A nanobody against the Pseudomonas Rap1a domain

A tyrosine, offering both an aromatic ring and a hydroxyl group, stood on a helix near the start of the target, a Rap1a immunity protein domain-containing protein from Pseudomonas. The binder was a nanobody of 126 residues, numbered sequentially along its chain. All structures and effects of substitutions described here came from computational prediction, not from measurement.

Target sequence: MDGVYMGYISGVSDFSNGILYCAPPGVTNGQNVAVVTKFLKANPEKWTEQAASLIVQALTKAYPACKTK

Starting nanobody: QVQLVESGGGLVQAGGSLRLSCAVSGRDPNAIFLGWFRQAPGKEREFVATIEYDGGFTLYADSVKGRFTISRDTAKNMVFLQMNSLKIEDTALYYCAVMRNSYDPSRGKYLFPAYWGQGTQVTVSS

A model of the two together, with the target as the first chain:
Amino acid sequence: MDGVYMGYISGVSDFSNGILYCAPPGVTNGQNVAVVTKFLKANPEKWTEQAASLIVQALTKAYPACKTK
Amino acid sequence: QVQLVESGGGLVQAGGSLRLSCAVSGRDPNAIFLGWFRQAPGKEREFVATIEYDGGFTLYADSVKGRFTISRDTAKNMVFLQMNSLKIEDTALYYCAVMRNSYDPSRGKYLFPAYWGQGTQVTVSS
Repeated sequence: MDGVYMGYISGVSDFSNGILYCAPPGVTNGQNVAVVTKFLKANPEKWTEQAASLIVQALTKAYPACKTK
Repeated sequence: QVQLVESGGGLVQAGGSLRLSCAVSGRDPNAIFLGWFRQAPGKEREFVATIEYDGGFTLYADSVKGRFTISRDTAKNMVFLQMNSLKIEDTALYYCAVMRNSYDPSRGKYLFPAYWGQGTQVTVSS
């Protein structure tokens, strides 16, 4: 796996996790890469969209919204 | 540089509606999302809604889904938050924000809120 690809996804998820969605405890960077890769493969019509937006879309689809208290 | 000015806050009865506006000036080629955050007294700032700068992707916090609508007027460079069916718990200072798709070595992040407005107060009473 290209380290730039993994590093970019990790950088986007470090902000977005806990804000835009809440990944369960124990989710790894490798799991996030797998989630994003699966989303991209399933949605080739979206490949012209901005990468950070696609990453957020993939992760918000995979993980629950953050609970408000 | 991007500057953000919110307006439209005020006092409203529960069940009522308000529309917040955010005037966006300046440019940042790395800006990707515009959004609304809010901060109630004694709480941390929380995400409310975001809209993609160049597209139609929107995302809402579960607590506001179905009641709030984010939209944009790209010609006027404005973003809006239509808030319907307001609840007492929606009382907060509402901030407009722009998130950048850019590496920040001090944060170790590629996506982060880089620009904030001063906020507009929304107060919901019974």

The starting nanobody served as the reference, the best design so far, on which each mutant was built and against which it was judged. It had no reliably predicted position on the target, so its residues had no assignable contacts. Substitutions always refer to the nanobody.

The first mutant carried F33N, exchanging an aromatic ring in CDR1 for a small polar amide. It scored below the reference. Its placement was also uncertain, leaving no contacts to explain the decrease.

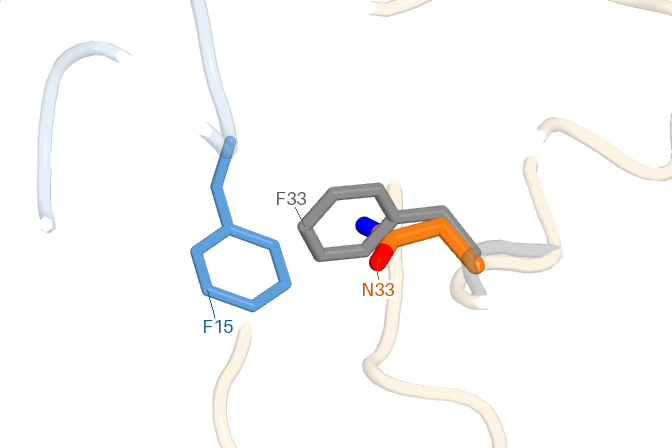
F33N near target F15, with the old binder overlaid on the new pose and, as in all close-ups, the old side chain gray, the new orange and target residues blue. The close-ups each come from a single predicted structure, whose polar contacts are dashed; only those that persist from model to model count as bonds in the text.

L59F put a ring into CDR2, while Y110I and L111F removed one from CDR3 and added one next door. Predicted affinity decreased, and the nanobody still had no settled position.

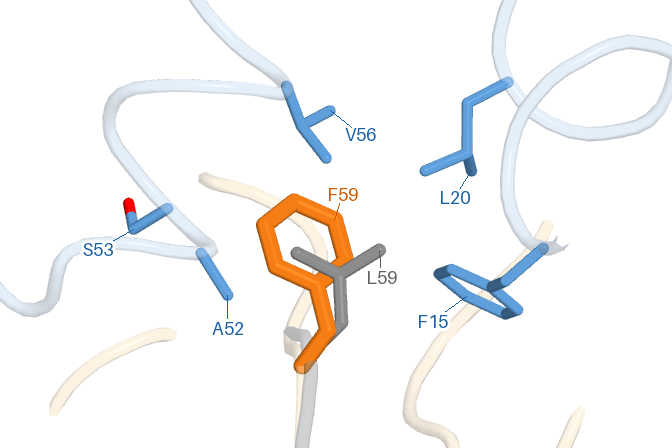
L59F with target F15, L20, A52, S53 and V56, the old binder overlaid on the new pose.

F33T, F57N and N101S placed a small polar side chain in each CDR, at the cost of two phenylalanines. This mutant scored below the reference, with no dependable interface to show why.

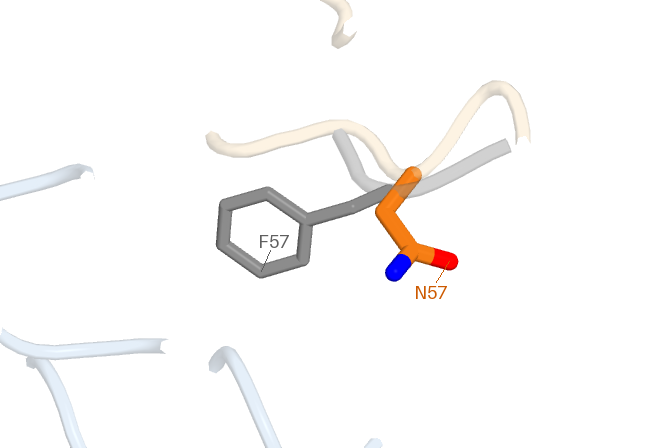
F57N in an overlay, with no target residue near enough to draw.

I32W enlarged a CDR1 side chain, K109L removed a charge from CDR3, and F112V shrank a residue in the same loop. Together they lowered predicted affinity. The binding mode remained unresolved.

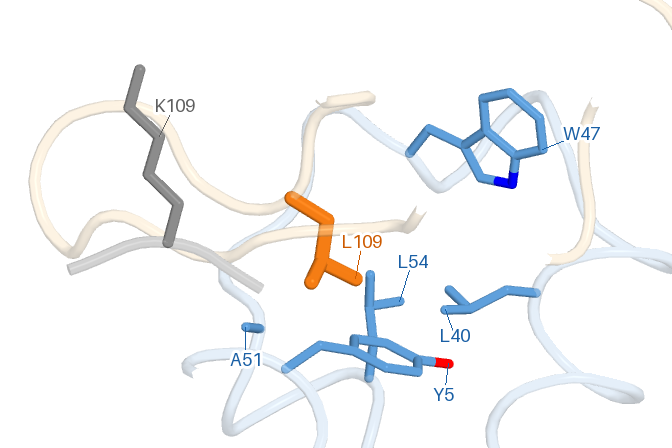
K109L in an overlay with target Y5, L40, W47, A51 and L54.

I32P in CDR1 was combined with M99G, Y110G and P113A in CDR3, changes that alter backbone freedom as well as side chains. The result scored below the reference and again could not be placed reliably.

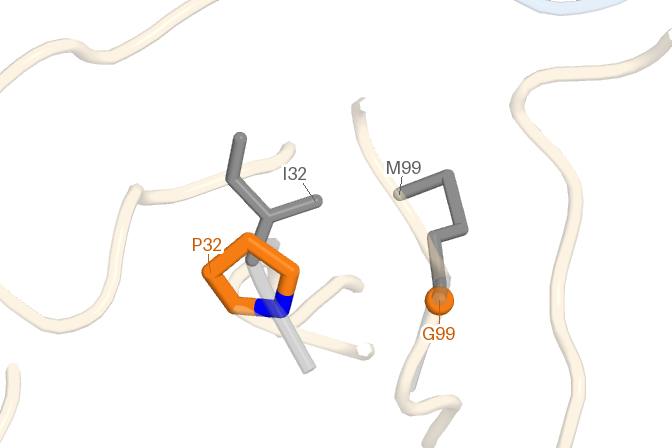
I32P and M99G in an overlay, with no target residue within drawing range.

F33S, F57N, K109Q and Y110V removed three aromatic rings and a positive charge across the CDRs. Predicted affinity fell, and no trustworthy complex emerged to explain it.

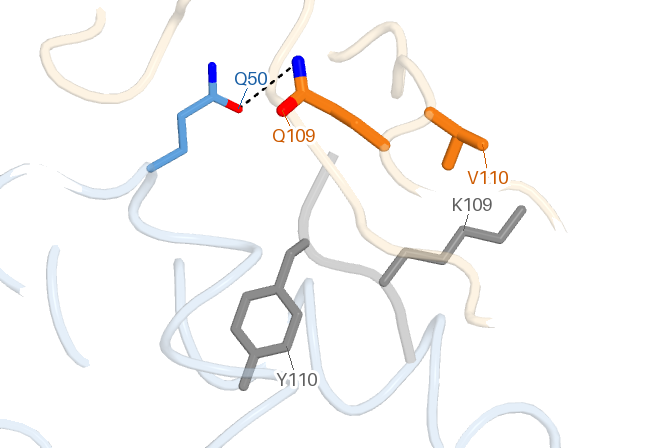
Y110V and K109Q in an overlay with target Q50.

I32V shortened a CDR1 side chain, so far without a known partner, by one carbon. Predicted affinity increased greatly, and this mutant became the reference. The nanobody now had a defined position, with V32 resting against target A52 and S53. Valine keeps the branched, hydrophobic character of isoleucine, so the likely explanation was fit: the shorter side chain may have let the loop approach this helix closely.

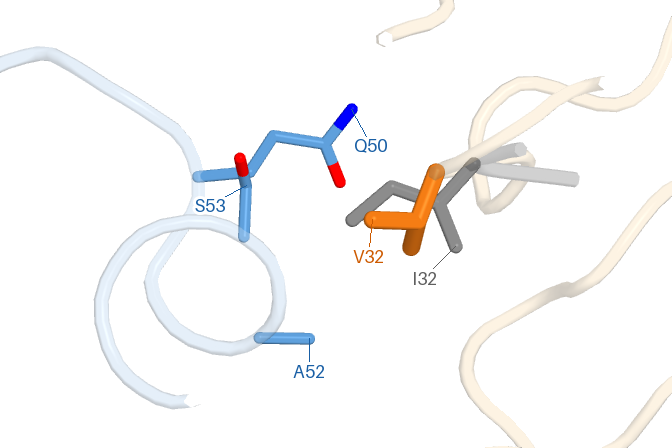
I32V with target Q50, A52 and S53.

The next mutant combined E52S and Y53R in CDR2 with N101D in CDR3. Nanobody E52 had packed against and hydrogen-bonded to target S53, but also lay near the like charge of target E49. Nanobody Y53 had no consistent partner, and N101 hydrogen-bonded to target Y8. The mutant scored above the reference and replaced it.

Nanobody S52 only grazed target S53, and R53 lightly touched target Q50. D101 kept the hydrogen bond to target Y8 and added packing against it. Elsewhere, nanobody F57 gained contact with target V56, while nanobody D54 came near target E49, bringing another like-charge pairing. A less acidic CDR2 and a closer fit at the tyrosine were both plausible reasons, but no substitution could be credited alone.

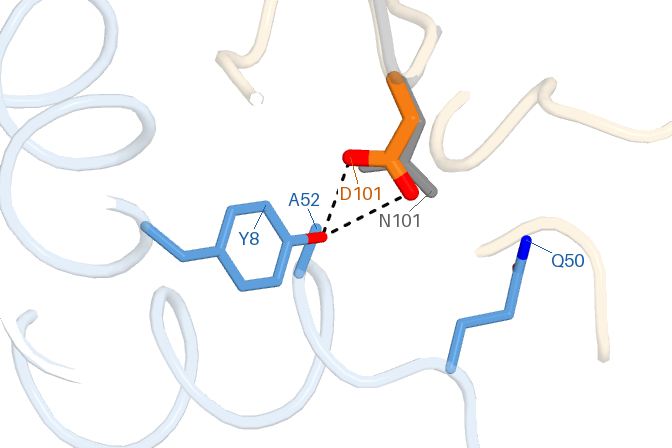
N101D with target Y8, Q50 and A52.

A31I in CDR1 was then tested with K109R, F112K and P113I in CDR3. Nanobody A31 had made a backbone hydrogen bond to target Q50, K109 lay against target Y8, F112 had no lasting contact, and P113 rested on target F15. Predicted affinity increased, and all four substitutions were carried into the new reference.

I31 preserved the backbone bond, I113 still packed against target F15, and K112 brushed that ring. R109 both packed against target Y8 and hydrogen-bonded to it, a double role that suits the flat guanidinium group and may have contributed to the gain. Meanwhile, nanobody F47 lost contact with target I19, and nanobody D62 with target A65.

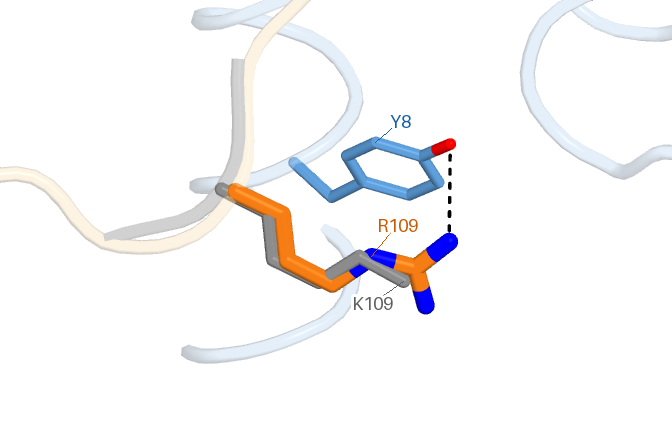
K109R with target Y8.

V32S, F33W and R109M changed the valine lying on target A52 and S53, the phenylalanine on target S53 and V56, and the arginine bonded to target Y8. The mutant scored far below the reference and lost its defined position. Added polarity at 32, added bulk at 33 or the missing hydrogen-bonding group at 109 could each have been responsible.

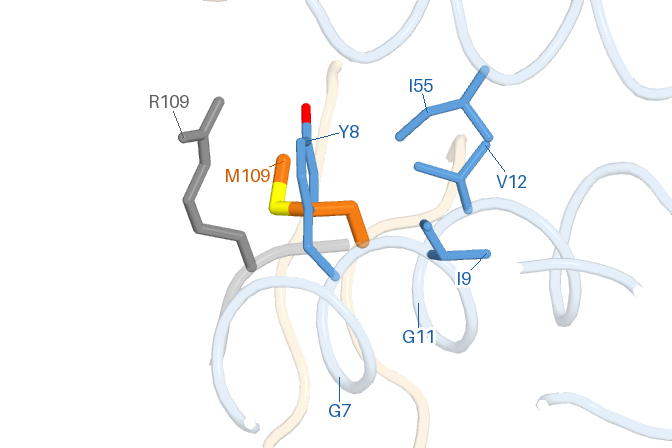
R109M in an overlay with target G7, Y8, I9, G11, V12 and I55.

I31R, V32I, S52M and D101L came next. In the reference, the I31 backbone bonded to target Q50, V32 met target A52 and S53, nanobody S52 grazed target S53, and D101 engaged target Y8. Predicted affinity dropped sharply, and the placement became unreliable. Restoring isoleucine at 32 may have undone the earlier fit, although leucine at 101 also could not supply a side-chain hydrogen bond.

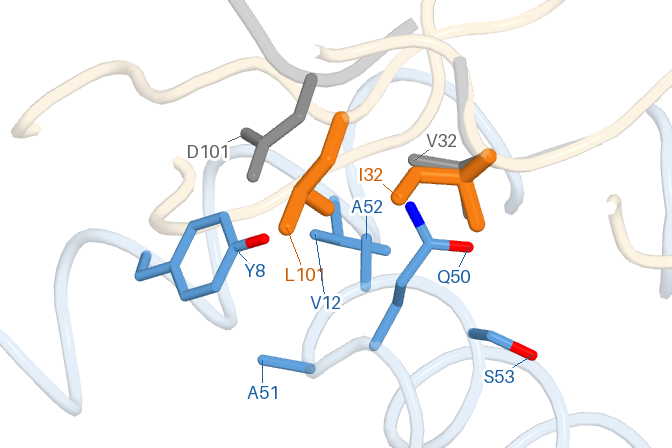
V32I and D101L in an overlay with target Y8, V12, Q50, A51, A52 and S53.

Another mutant carried F33L, F57H, M99L and K112M. Nanobody F33 had covered target S53 and V56, and F57 now lay against target Q57; M99 packed against target F15, which K112 touched lightly. It scored far below the reference, with no dependable binding mode. Both leucines kept their positions hydrophobic, so shape may have mattered, but the four effects could not be separated.

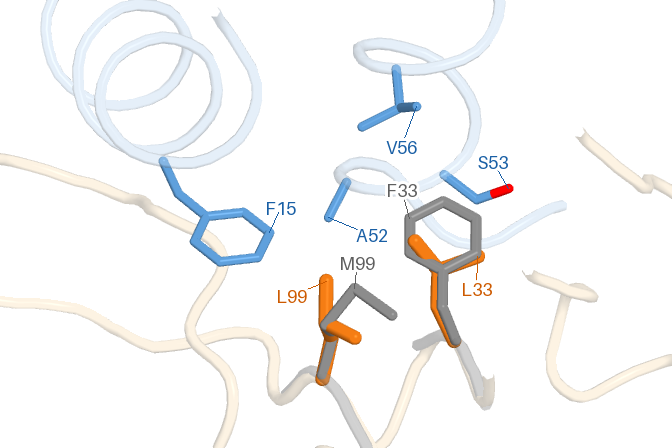
F33L and M99L in an overlay with target F15, A52, S53 and V56.

F33V, L59W and R107Y replaced the ring on target S53 and V56, a leucine on target L20 and T60, and an arginine that skimmed target G11 and D14. A large decrease in predicted affinity followed, and the nanobody could no longer be placed with confidence. Valine may have left a gap, or tryptophan may have crowded the space that leucine had filled.

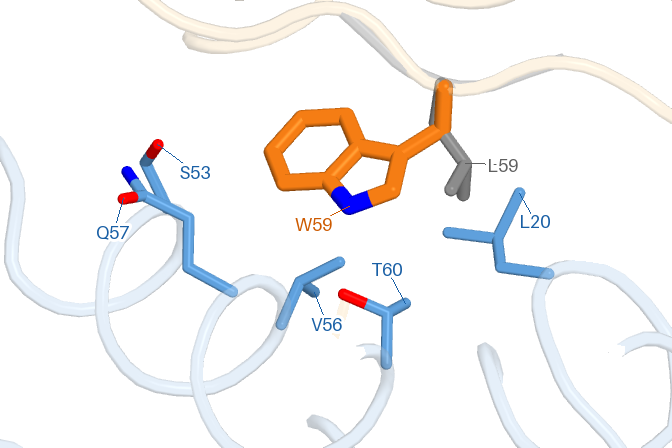
L59W in an overlay with target L20, S53, V56, Q57 and T60.

D101K alone reversed the charge of a residue that packed against and hydrogen-bonded to target Y8. This mutant scored below the reference. K101 made only glancing contact with target Y8 and Q50, and nanobody R109 lost its own hydrogen bond to the tyrosine. Asparagine and aspartate had both bonded to target Y8, suggesting that a short hydrogen-bond acceptor suited this position. A long, positive lysine may also have disturbed the arginine.

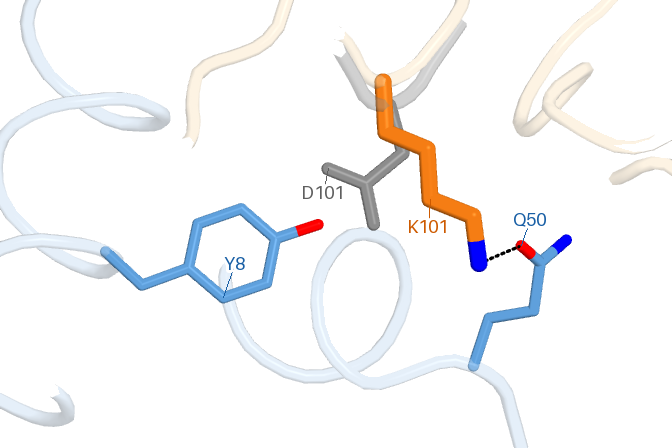
D101K with target Y8 and Q50.

F57Q, L111W and I113L were tried together. Nanobody F57 had rested on target Q57 and I113 on target F15, while L111 packed against target V12 and F15 and made a backbone-to-backbone hydrogen bond with target G11. Predicted affinity decreased greatly, and no reliable complex remained. Tryptophan may have been too large beside that helix, though the other substitutions left the cause open.

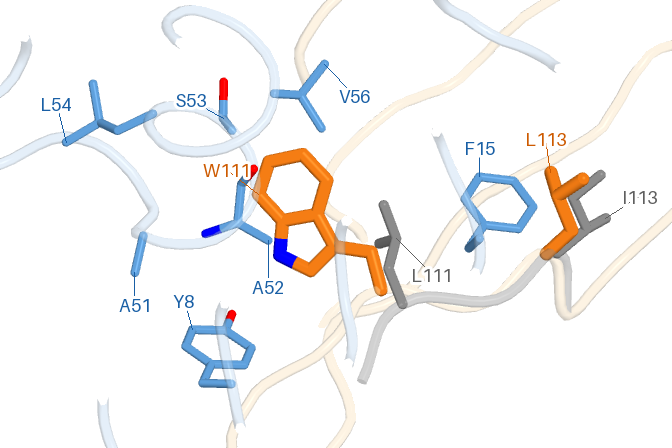
L111W and I113L in an overlay with target Y8, F15, A51, A52, S53, L54 and V56.

L111N put a polar side chain of similar size in place of the leucine that met target G11, V12 and F15. It scored far below the reference. N111 kept no consistent contact, not even the backbone bond, and nanobody R109 lost its hydrogen bond to target Y8. An amide is a poor partner for valine and phenylalanine, and the leucine's hydrophobic packing had probably held this stretch of CDR3 in position for its polar bonds.

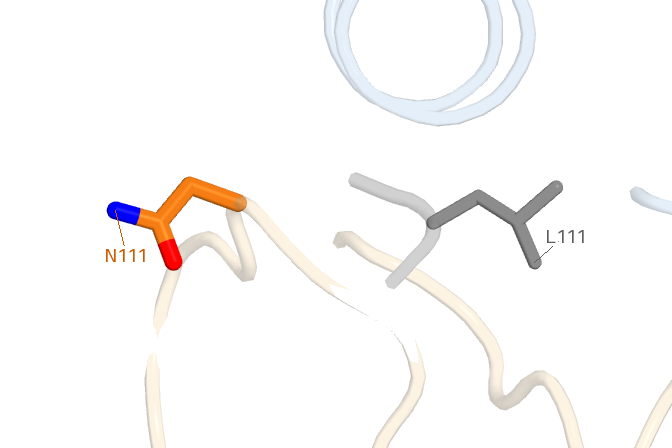
L111N in an overlay, with no target residue close enough to draw.

R53W, Y110R, L111F and I113A altered nanobody residues that packed, respectively, against target Q50, G11, V12 with F15, and F15. Predicted affinity fell steeply. W53 still lay against target Q50, but R110 and F111 had no stable partners, A113 scarcely reached target F15, and R109 lost both its packing and its bond to target Y8. The losses clustered in CDR3, pointing to that loop without singling out a substitution.

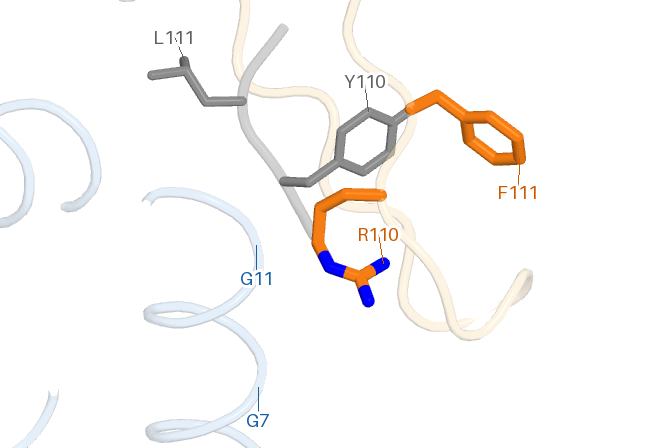
L111F and Y110R in an overlay with target G7 and G11.

F33W, earlier part of a triple mutant, was tested alone, enlarging the ring that lay on target S53 and V56. It scored far below the reference, and the nanobody lost its defined position. This substitution was therefore sufficient for a large loss, probably because the broader indole did not fit against the helix.

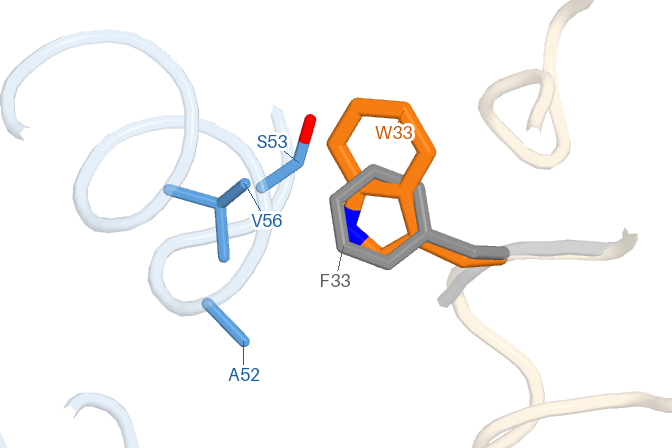
F33W in an overlay with target A52, S53 and V56.

The best design was thus the reference carrying A31I, I32V, E52S, Y53R, N101D, K109R, F112K and P113I. It scored far above the starting nanobody and had a confidently predicted interface.

Final nanobody: QVQLVESGGGLVQAGGSLRLSCAVSGRDPNIVFLGWFRQAPGKEREFVATISRDGGFTLYADSVKGRFTISRDTAKNMVFLQMNSLKIEDTALYYCAVMRDSYDPSRGRYLKIAYWGQGTQVTVSS

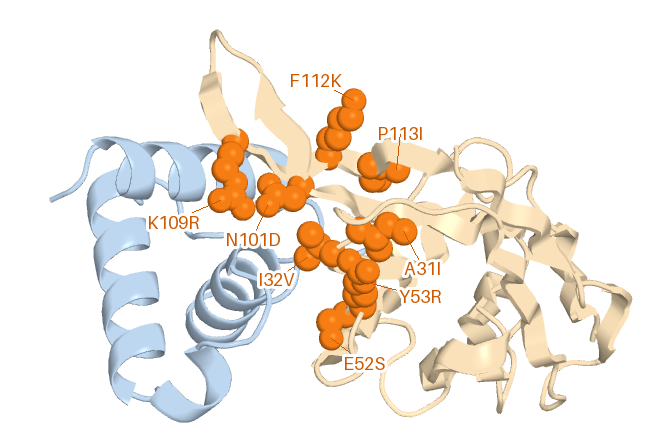
The whole final complex, with the target pale blue, the nanobody pale orange and side chains differing from the start as orange spheres.

Against target A52, S53 and V56, the predictions favored closely sized hydrophobic side chains: valine at nanobody position 32 and phenylalanine at 33. On the helix bearing target G11, V12 and F15, they favored leucine at 111, supported by M99, Y110 and I113. For target Y8, they favored a short hydrogen-bond acceptor at 101, accompanied in the best design by arginine at 109. Nanobody F37, F47 and L59 added hydrophobic contact with target I19 and L20, though none was tested alone. The clearest choices to avoid, by these predictions, were isoleucine at 32, tryptophan at 33, lysine at 101 and polar asparagine at 111.